# Side-chain replacements in a minibinder for the PP7 capsid protein

The target was the capsid protein of Pseudomonas phage PP7.

Target sequence: SKTIVLSVGEATRTLTEIQSTADRQIFEEKVGPLVGRLRLTASLRQNGAKTAYRVNLKLDQADVVDCSTSVCGELPKVRYTQVWSHDVTIVANSTEASRKSLYDLTKSLVATSQVEDLVVNLVPLG

Starting binder sequence: SRLRRRFKRELRKLRRVARKAKRVAEKNSDKVSARAFYSYLEATIMANAYSMALAYNNPSSLPDYDIEFIIYDVKDLIEDLEEFIKEYDNN

Backbone model:
């Protein structure tokens, strides 16, 4: 089956495809408690006039309180779920080189300490 | 326009299905999987809410393909909510 492996430091987390349609795929971790599993939704769609494509990637993660050995009861609780969504709108007659350029710029952008500060520390770009 | 009418129709359906999904989630609050799946659905709706509001209130300010793609997003949310209802509605 199709998988996507995410590496953070030396740890890895593996997402396995659990659903696929013509324009949408869903990947989910198969290990760990259900409420804490990473889920990735990916889509590639074209508009009716065939002038544009939209690519969407959504990675979501629930923050779970482990209640199995604590005062909050017998069942795990979800405190919140966070979703990181990427939307890319692509003009249908764009070149492969221009799409690659946008991809490379986006990788560089996300890797900056400024974007990390924005998302992690909730501090405006500086 | 036809895209604005389609968007309004799908938004009304989303609101209706979301209300039912909320009731189903409340009935199944003892199930960890139901809470997790519904929490994901709520977060996803919230993440898309700004784009939906722009399309609803200012459709002429967006290219037609943006509105059409937002319609697809709304339809995906509806499908996911309907799957949640199907899985957990016991009536």
């Amino acid at each position: 089956s199709k998988t996507i492996v995410l590496s953070v430091g030396e740890a890895t987390r593996t997402l396995t495809e659990i659903q696929s349609t013509a324009d949408r795929q869903i990947f989910e971790e198969k290990v760990g408690p259900l409420v804490g599993r990473l889920r990735l939704t990916a889509s590639l769609r074209q508009n009716g006039a065939k002038t544009a494509y939209r690519v969407n990637l959504k990675l979501d993660q629930a923050d779970v309180v482990d209640c199995s050995t604590s005062v909050c009861g017998e069942l795990p609780k979800v405190r919140y779920t966070q979703v990181w969504s990427h939307d890319v709108t692509i003009v249908a007659n764009s070149t492969e080189a221009s799409r690659k350029s946008l991809y490379d710029l986006t990788k560089s952008l996300v890797a900056t300490s400024q974007v990390e500060d924005l998302v992690v520390n909730l501090v405006p770009l500086g | 326009s036809r895209l604005r009418r389609r968007f309004k129709r799908e938004l009304r359906k989303l609101r209706r299905v979301a209300r039912k999904a909320k009731r189903v989630a409340e009935k199944n609050s003892d199930k960890v999987s139901a809470r997790a799946f519904y929490s994901y659905l709520e977060a996803t709706i919230m993440a898309n809410a700004y784009s939906m509001a722009l399309a609803y209130n200012n459709p002429s300010s967006l290219p037609d393909y943006d509105i059409e793609f937002i319609i697809y997003d709304v339809k995906d949310l509806i499908e996911d909510l309907e799957e949640f209802i199907k899985e957990y509605d016991n009536n």

All structures and outcomes described here were computed, and none was measured in the laboratory.

## Candidate 1

Two binder replacements came together: Ser33 to Glu and Thr44 to Asn, both in helix 2. Ser33 had grazed target Leu34, while Thr44 had rested against target Lys58.

The candidate outperformed the starting design in silico and became the reference, the design on which further replacements were made and judged. Glu33 remained peripheral, but Asn44 formed a hydrogen bond with target Asp60. The amide's longer reach may have helped, although neither replacement was tested alone.

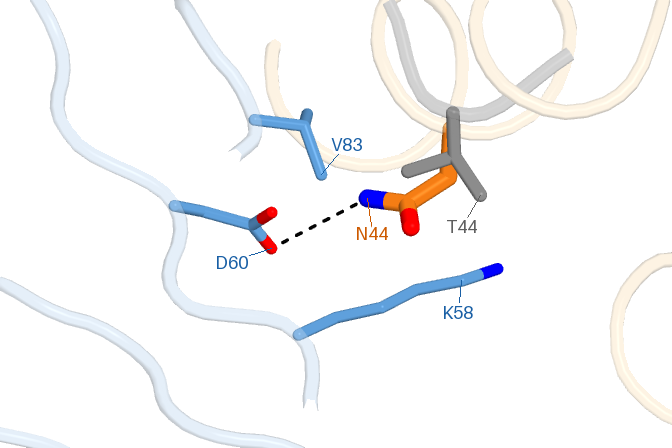
Thr44 to Asn, with the old side chain in gray, the new one in orange, and target Lys58, Asp60 and Val83 in blue. Each close-up shows one of several predicted models, with close polar atoms joined by dashes; some don't hold up in repeat predictions, and the text doesn't count them.

## Candidate 2

In binder helix 3, the replacements were Tyr65 to Leu and Tyr72 to Asp. Tyr65 had touched target Asn47 and Thr89, and Tyr72 had lain against target Arg45.

Predicted affinity was about the same, so the reference stood. Leu65 met target Asn47 and Ala52, while Asp72 stayed beside Arg45 without forming a salt bridge. Neighboring opposite charges did not guarantee an ion pair.

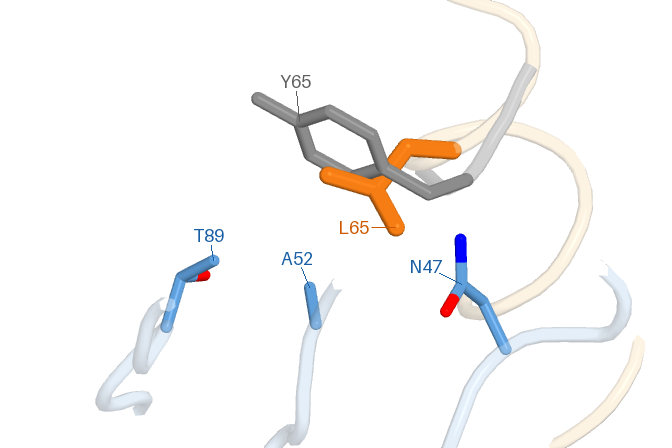
Tyr65 to Leu, with target Asn47, Ala52 and Thr89.

## Candidate 3

Glu83 to Asp shortened a side chain in binder helix 3 that had only brushed target Gln19.

The prediction was essentially unchanged, and Glu83 was retained. Asp83 made the same marginal contact, so a change that preserved charge at this edge probably had little to disturb.

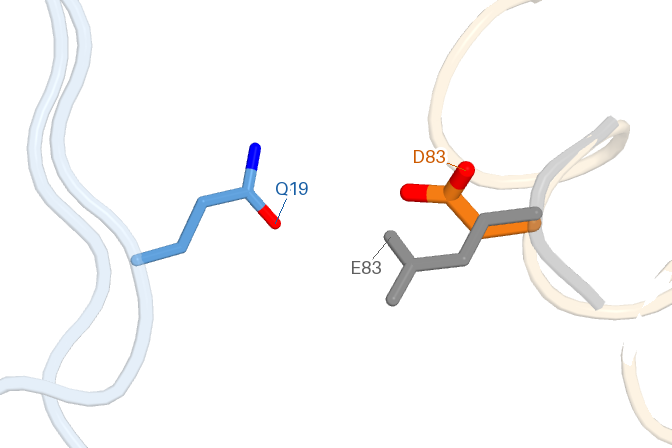
Glu83 to Asp, beside target Gln19.

## Candidate 4

Ala36 to Val and Tyr40 to Arg were combined in binder helix 2. Ala36 had touched target Val35. Tyr40 had lain against target Arg39 and Asp60 and hydrogen-bonded to the backbone of Arg37.

This pair came out ahead in the prediction and was carried forward. Arg40 preserved the tyrosine's contacts and added a salt bridge to Asp60, though it brought a positive charge near Arg39. Val36 lightly touched target Leu34, Ala62 and Val64. The gain could not be assigned to either replacement individually.

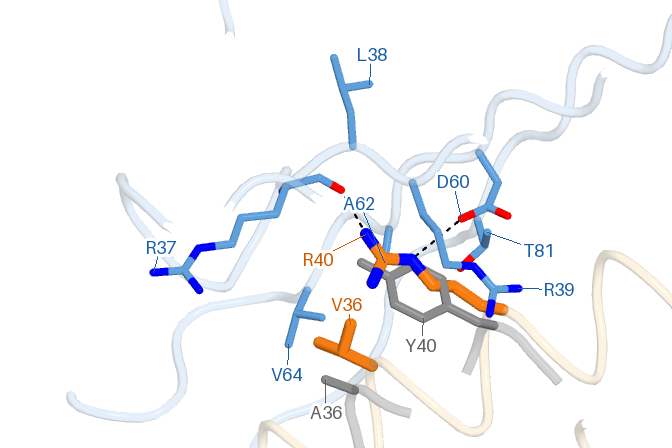
Tyr40 to Arg and Ala36 to Val, with target residues including Arg37, Arg39, Asp60 and Val64.

## Candidate 5

The binder received Glu68 to Tyr and Tyr72 to Gln in helix 3. Glu68 had contacted target Asn47 and hydrogen-bonded to the backbone of Gly48, while Tyr72 had leaned on target Arg45.

Neither a predicted gain nor a loss emerged, and neither replacement was kept. Tyr68 and Gln72 still met Asn47 and Arg45, respectively, but the backbone bond disappeared. New contacts from binder residues 29, 30 and 32 may have compensated.

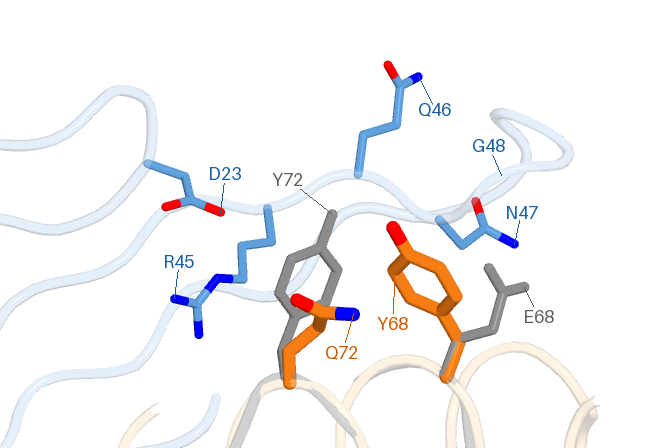
Glu68 to Tyr and Tyr72 to Gln, with target residues including Arg45, Asn47 and Gly48.

## Candidate 6

Binder Arg40 to Leu was tried alone. The arginine had paired with target Asp60, bonded to the backbone of Arg37 and sat close to positively charged Arg39.

The candidate drew level in silico, leaving Arg40 in the reference. Leu40 made neither polar bond, instead fitting against target Asp60, Gln61, Ala62 and Thr81. Nonpolar contact and relief from charge repulsion plausibly balanced the lost bonds.

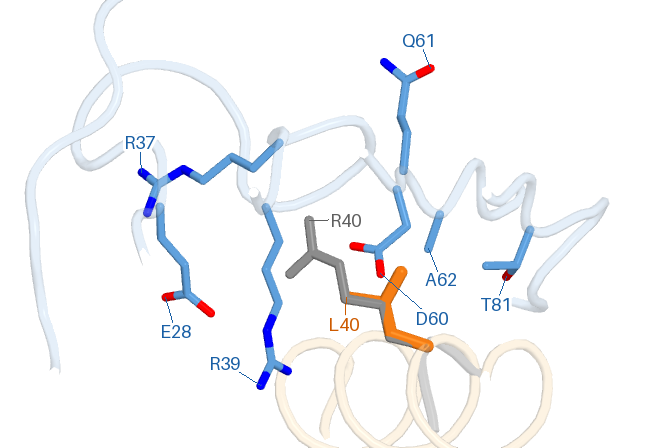
Arg40 to Leu, with target residues including Arg39, Asp60, Ala62 and Thr81.

## Candidate 7

Arg40 to Tyr and Asn44 to Thr restored two original binder residues. Arg40 had engaged target Arg37, Arg39 and Asp60, and Asn44 had hydrogen-bonded to Asp60.

Predicted affinity was lower, and the pair was discarded. Tyr40 kept the backbone bond to Arg37 and reached target Ala62 and Thr81, but Thr44 scarcely met Asp60. Binder Tyr65 and Phe69 also lost contacts. Removing both the salt bridge and the hydrogen bond to Asp60 was one possible cause.

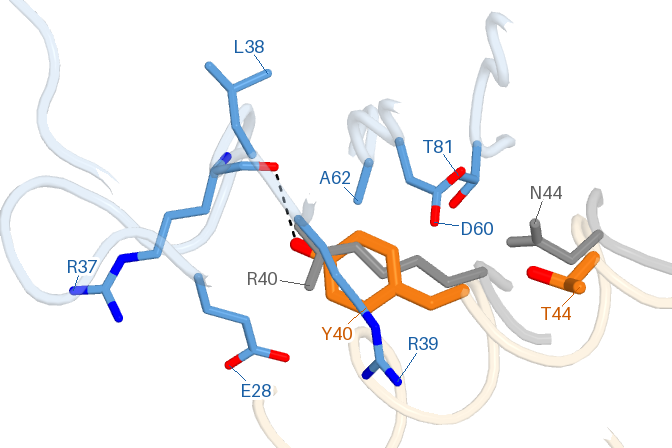
Arg40 to Tyr and Asn44 to Thr, with target residues including Arg37, Arg39, Asp60 and Thr81.

## Candidate 8

This binder carried Ala43 to Asp in helix 2 and Glu68 to Thr in helix 3. Ala43 had sat against target Thr81, and Glu68 had engaged the target loop at Asn47 and Gly48.

The candidate came out far behind in the prediction and was dropped. It could not be placed reliably on the target, so its contacts were unknown. Crowding a charge into the space of a methyl group may have been costly, as may shortening the side chain that reached Gly48.

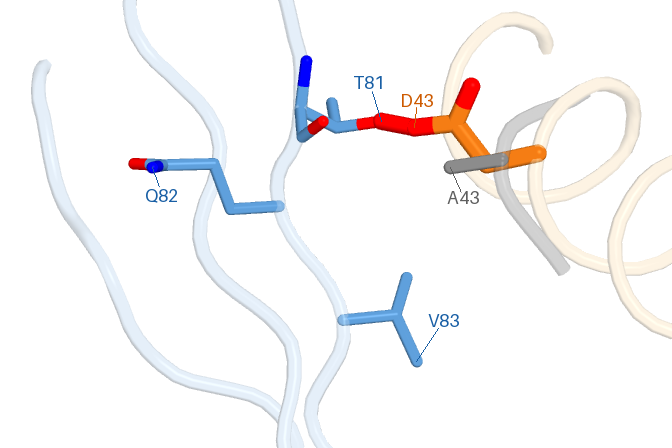
Ala43 to Asp, with target Thr81, Gln82 and Val83.

## Candidate 9

Ala47 to Glu altered a position in binder helix 2 that had made only glancing contact with target Val83.

The replacement was predicted to boost binding slightly, and it entered the reference. Glu47 formed a salt bridge with target Lys58 and lay along Val83 and Ser85. Its length and negative charge probably let it use a part of the target's sheet beyond alanine's reach.

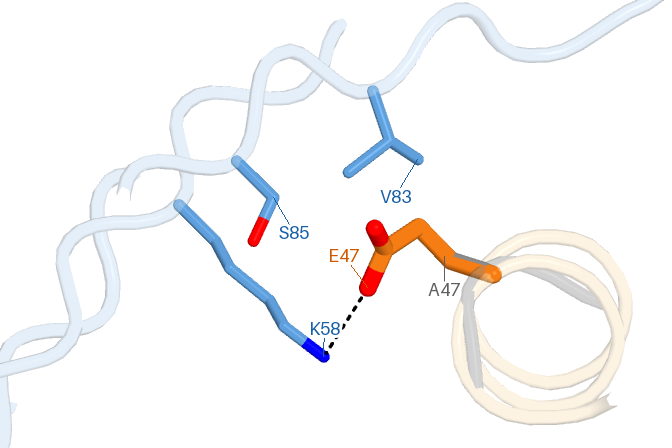
Ala47 to Glu, with target Lys58, Val83 and Ser85.

## Candidate 10

The single replacement was Arg35 to Gln, in binder helix 2. Arg35 had donated a hydrogen bond to the backbone of target Pro76, in a loop.

A large predicted loss followed, so Arg35 stayed. No dependable arrangement of the complex emerged. Glutamine can also donate hydrogen bonds, which suggested that arginine's reach or positive charge mattered here.

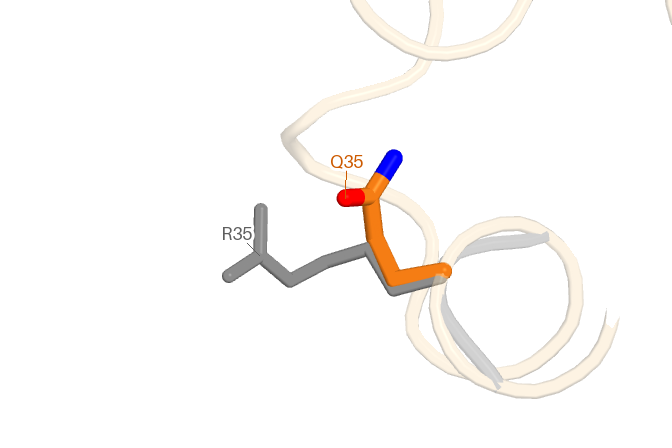
Arg35 to Gln, with the old binder overlaid on the new pose and no target residue near enough to draw.

## Candidate 11

Asn44 to Val was paired with Tyr72 to Asp in the binder. In the current reference, Asn44 had only skimmed target Arg39, Lys58, Asp60 and Val83, while Tyr72 had rested on target Arg45.

The pair underperformed in silico and was set aside. Val44 touched Lys58 but offered no polar group, and Asp72 again formed no salt bridge with Arg45. Binder Val36, Glu47 and Glu68 each lost a contact. Either replacement could have been responsible.

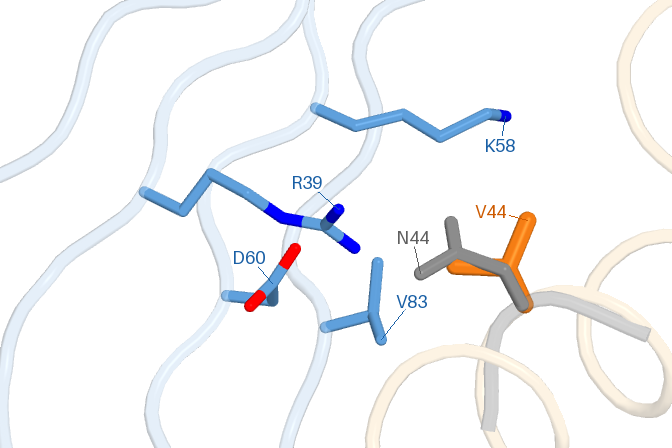
Asn44 to Val, with target Arg39, Lys58, Asp60 and Val83.

## Candidate 12

Binder Arg40 to Tyr was now made by itself. Arg40 had formed salt bridges with target Glu28 and Asp60 and bonded to the backbone of Arg37, while lying near Arg39.

Predicted affinity was higher, and this candidate became the reference. Tyr40 retained the backbone bond and settled against target Arg39, Asp60 and Thr81. A neutral ring with a hydroxyl apparently combined leucine's freedom from repulsion with arginine's hydrogen bond.

In hindsight, this pointed toward Val36 for the gain in candidate 4 and Thr44 for the loss in candidate 7, although the surrounding sequences differed.

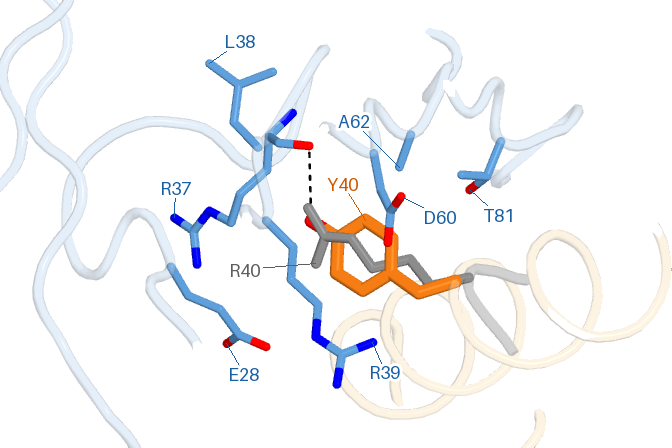
Arg40 to Tyr, with target residues including Glu28, Arg37, Arg39, Asp60 and Thr81.

## Candidate 13

Tyr72 to Asp was next examined without a partner. The binder's tyrosine had lain against target Arg45.

This replacement was predicted to diminish binding greatly and was rejected. Asp72 touched Arg45 without a salt bridge, binder Phe69 lost contact with that arginine, and binder Val36 parted from target Val78. The ring may have supported neighboring contacts. However, the contacts did not explain why Asp72 had been tolerated alongside Leu65 in candidate 2.

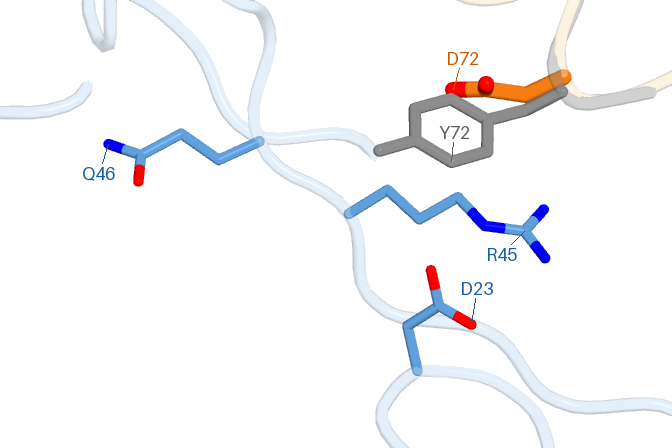
Tyr72 to Asp, with target Asp23, Arg45 and Gln46.

## Candidate 14

Val36 to Leu and Phe69 to Trp enlarged two binder side chains. Val36 had touched target Val78. Phe69, in helix 3, had nestled among target Arg45, Gln46, Asn47, Ala52, Tyr53 and Arg54, with its backbone hydrogen-bonded to Arg54.

Predicted affinity hardly moved, and the reference was retained. Leu36 met target Arg37, and Trp69 covered the same patch as phenylalanine without the backbone bond. The added bulk seemed to be accommodated without net benefit.

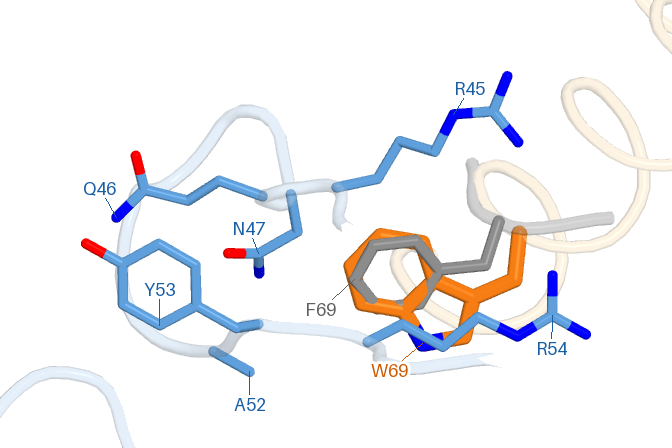
Phe69 to Trp, with target Arg45, Gln46, Asn47, Ala52, Tyr53 and Arg54.

## Candidate 15

The binder replacements were Tyr40 to Arg and Tyr72 to Trp. Tyr40 had contacted target Arg37, Arg39, Asp60 and Thr81, and Tyr72 had contacted target Arg45.

The candidate came out behind in the prediction and was not adopted. Arg40 regained its salt bridges, along with its proximity to Arg39, while Trp72 touched target Asp23 and Arg45. Hydrogen bonds from binder Arg35 to target Pro76 and binder Asn44 to target Lys58 disappeared. The result agreed with a preference for Tyr40, although tryptophan's share was unresolved.

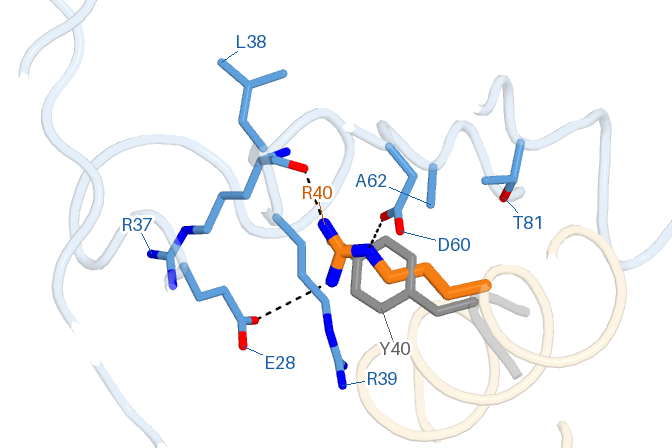
Tyr40 to Arg, with target residues including Glu28, Arg37, Arg39 and Asp60.

## Candidate 16

Glu33 to Tyr and Asp80 to Trp exchanged two binder acids for aromatics. Glu33 had lacked a consistent target contact, whereas Asp80, in helix 3, had formed salt bridges with target Arg24 and Arg39.

Predicted affinity was far lower, and the reference stood. Tyr33 reached target Leu34, and Trp80 lay against target Ile26 and Arg39. Loss of the salt bridges was the likelier cause, though a contribution from Tyr33 could not be excluded.

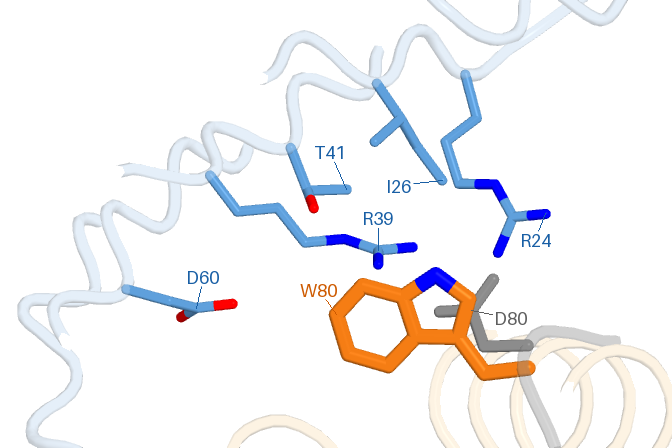
Asp80 to Trp, with target residues including Arg24, Ile26 and Arg39.

## The final design

Candidate 12 was the best overall, carrying Ser33 to Glu, Ala36 to Val, Thr44 to Asn and Ala47 to Glu. It far outperformed the starting design in silico, and its interface was predicted with moderate confidence.

Final binder sequence: SRLRRRFKRELRKLRRVARKAKRVAEKNSDKVEARVFYSYLEANIMENAYSMALAYNNPSSLPDYDIEFIIYDVKDLIEDLEEFIKEYDNN

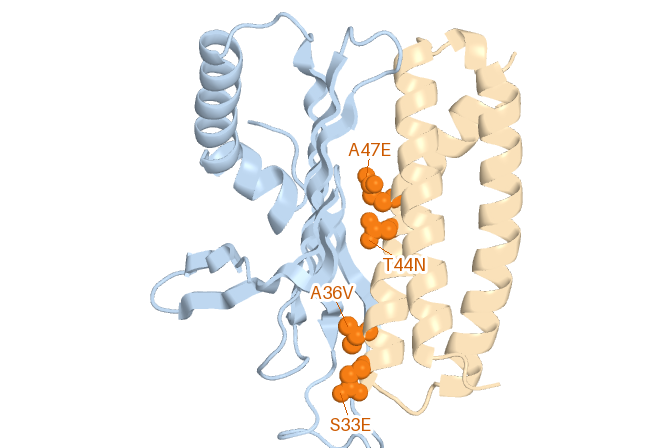
The final complex, with the target in pale blue, the binder in pale orange and side chains that differ from the start as orange spheres.

## What the predictions favored

On binder helix 2, the predictions favored a long, positive Arg35 reaching the backbone of target Pro76, and a neutral, hydrogen-bonding Tyr40 beside target Arg39. Polar Asn44 bonded to target Lys58 and Asp60, and acidic Glu47 added a slight gain, probably through Lys58. Small nonpolar residues appeared suitable at binder positions 36 and 43, though both were changed only in pairs. Binder Ser39, never varied, hydrogen-bonded to target Thr81.

On helix 3, the favored design placed aromatic Phe69 and Tyr72 around target Arg45, with Glu68 reaching the backbone of target Gly48. Binder Asp73, Asp76 and Asp80 complemented target Arg24, Arg39, Arg45 and Arg54, although Asp73 and Asp76 were never varied.

The predictions argued against Gln35 and, in the final sequence, Asp72. With less certainty, they also disfavored Asp43 or Thr68, Thr or Val at position 44, and an aromatic in place of binder Asp80.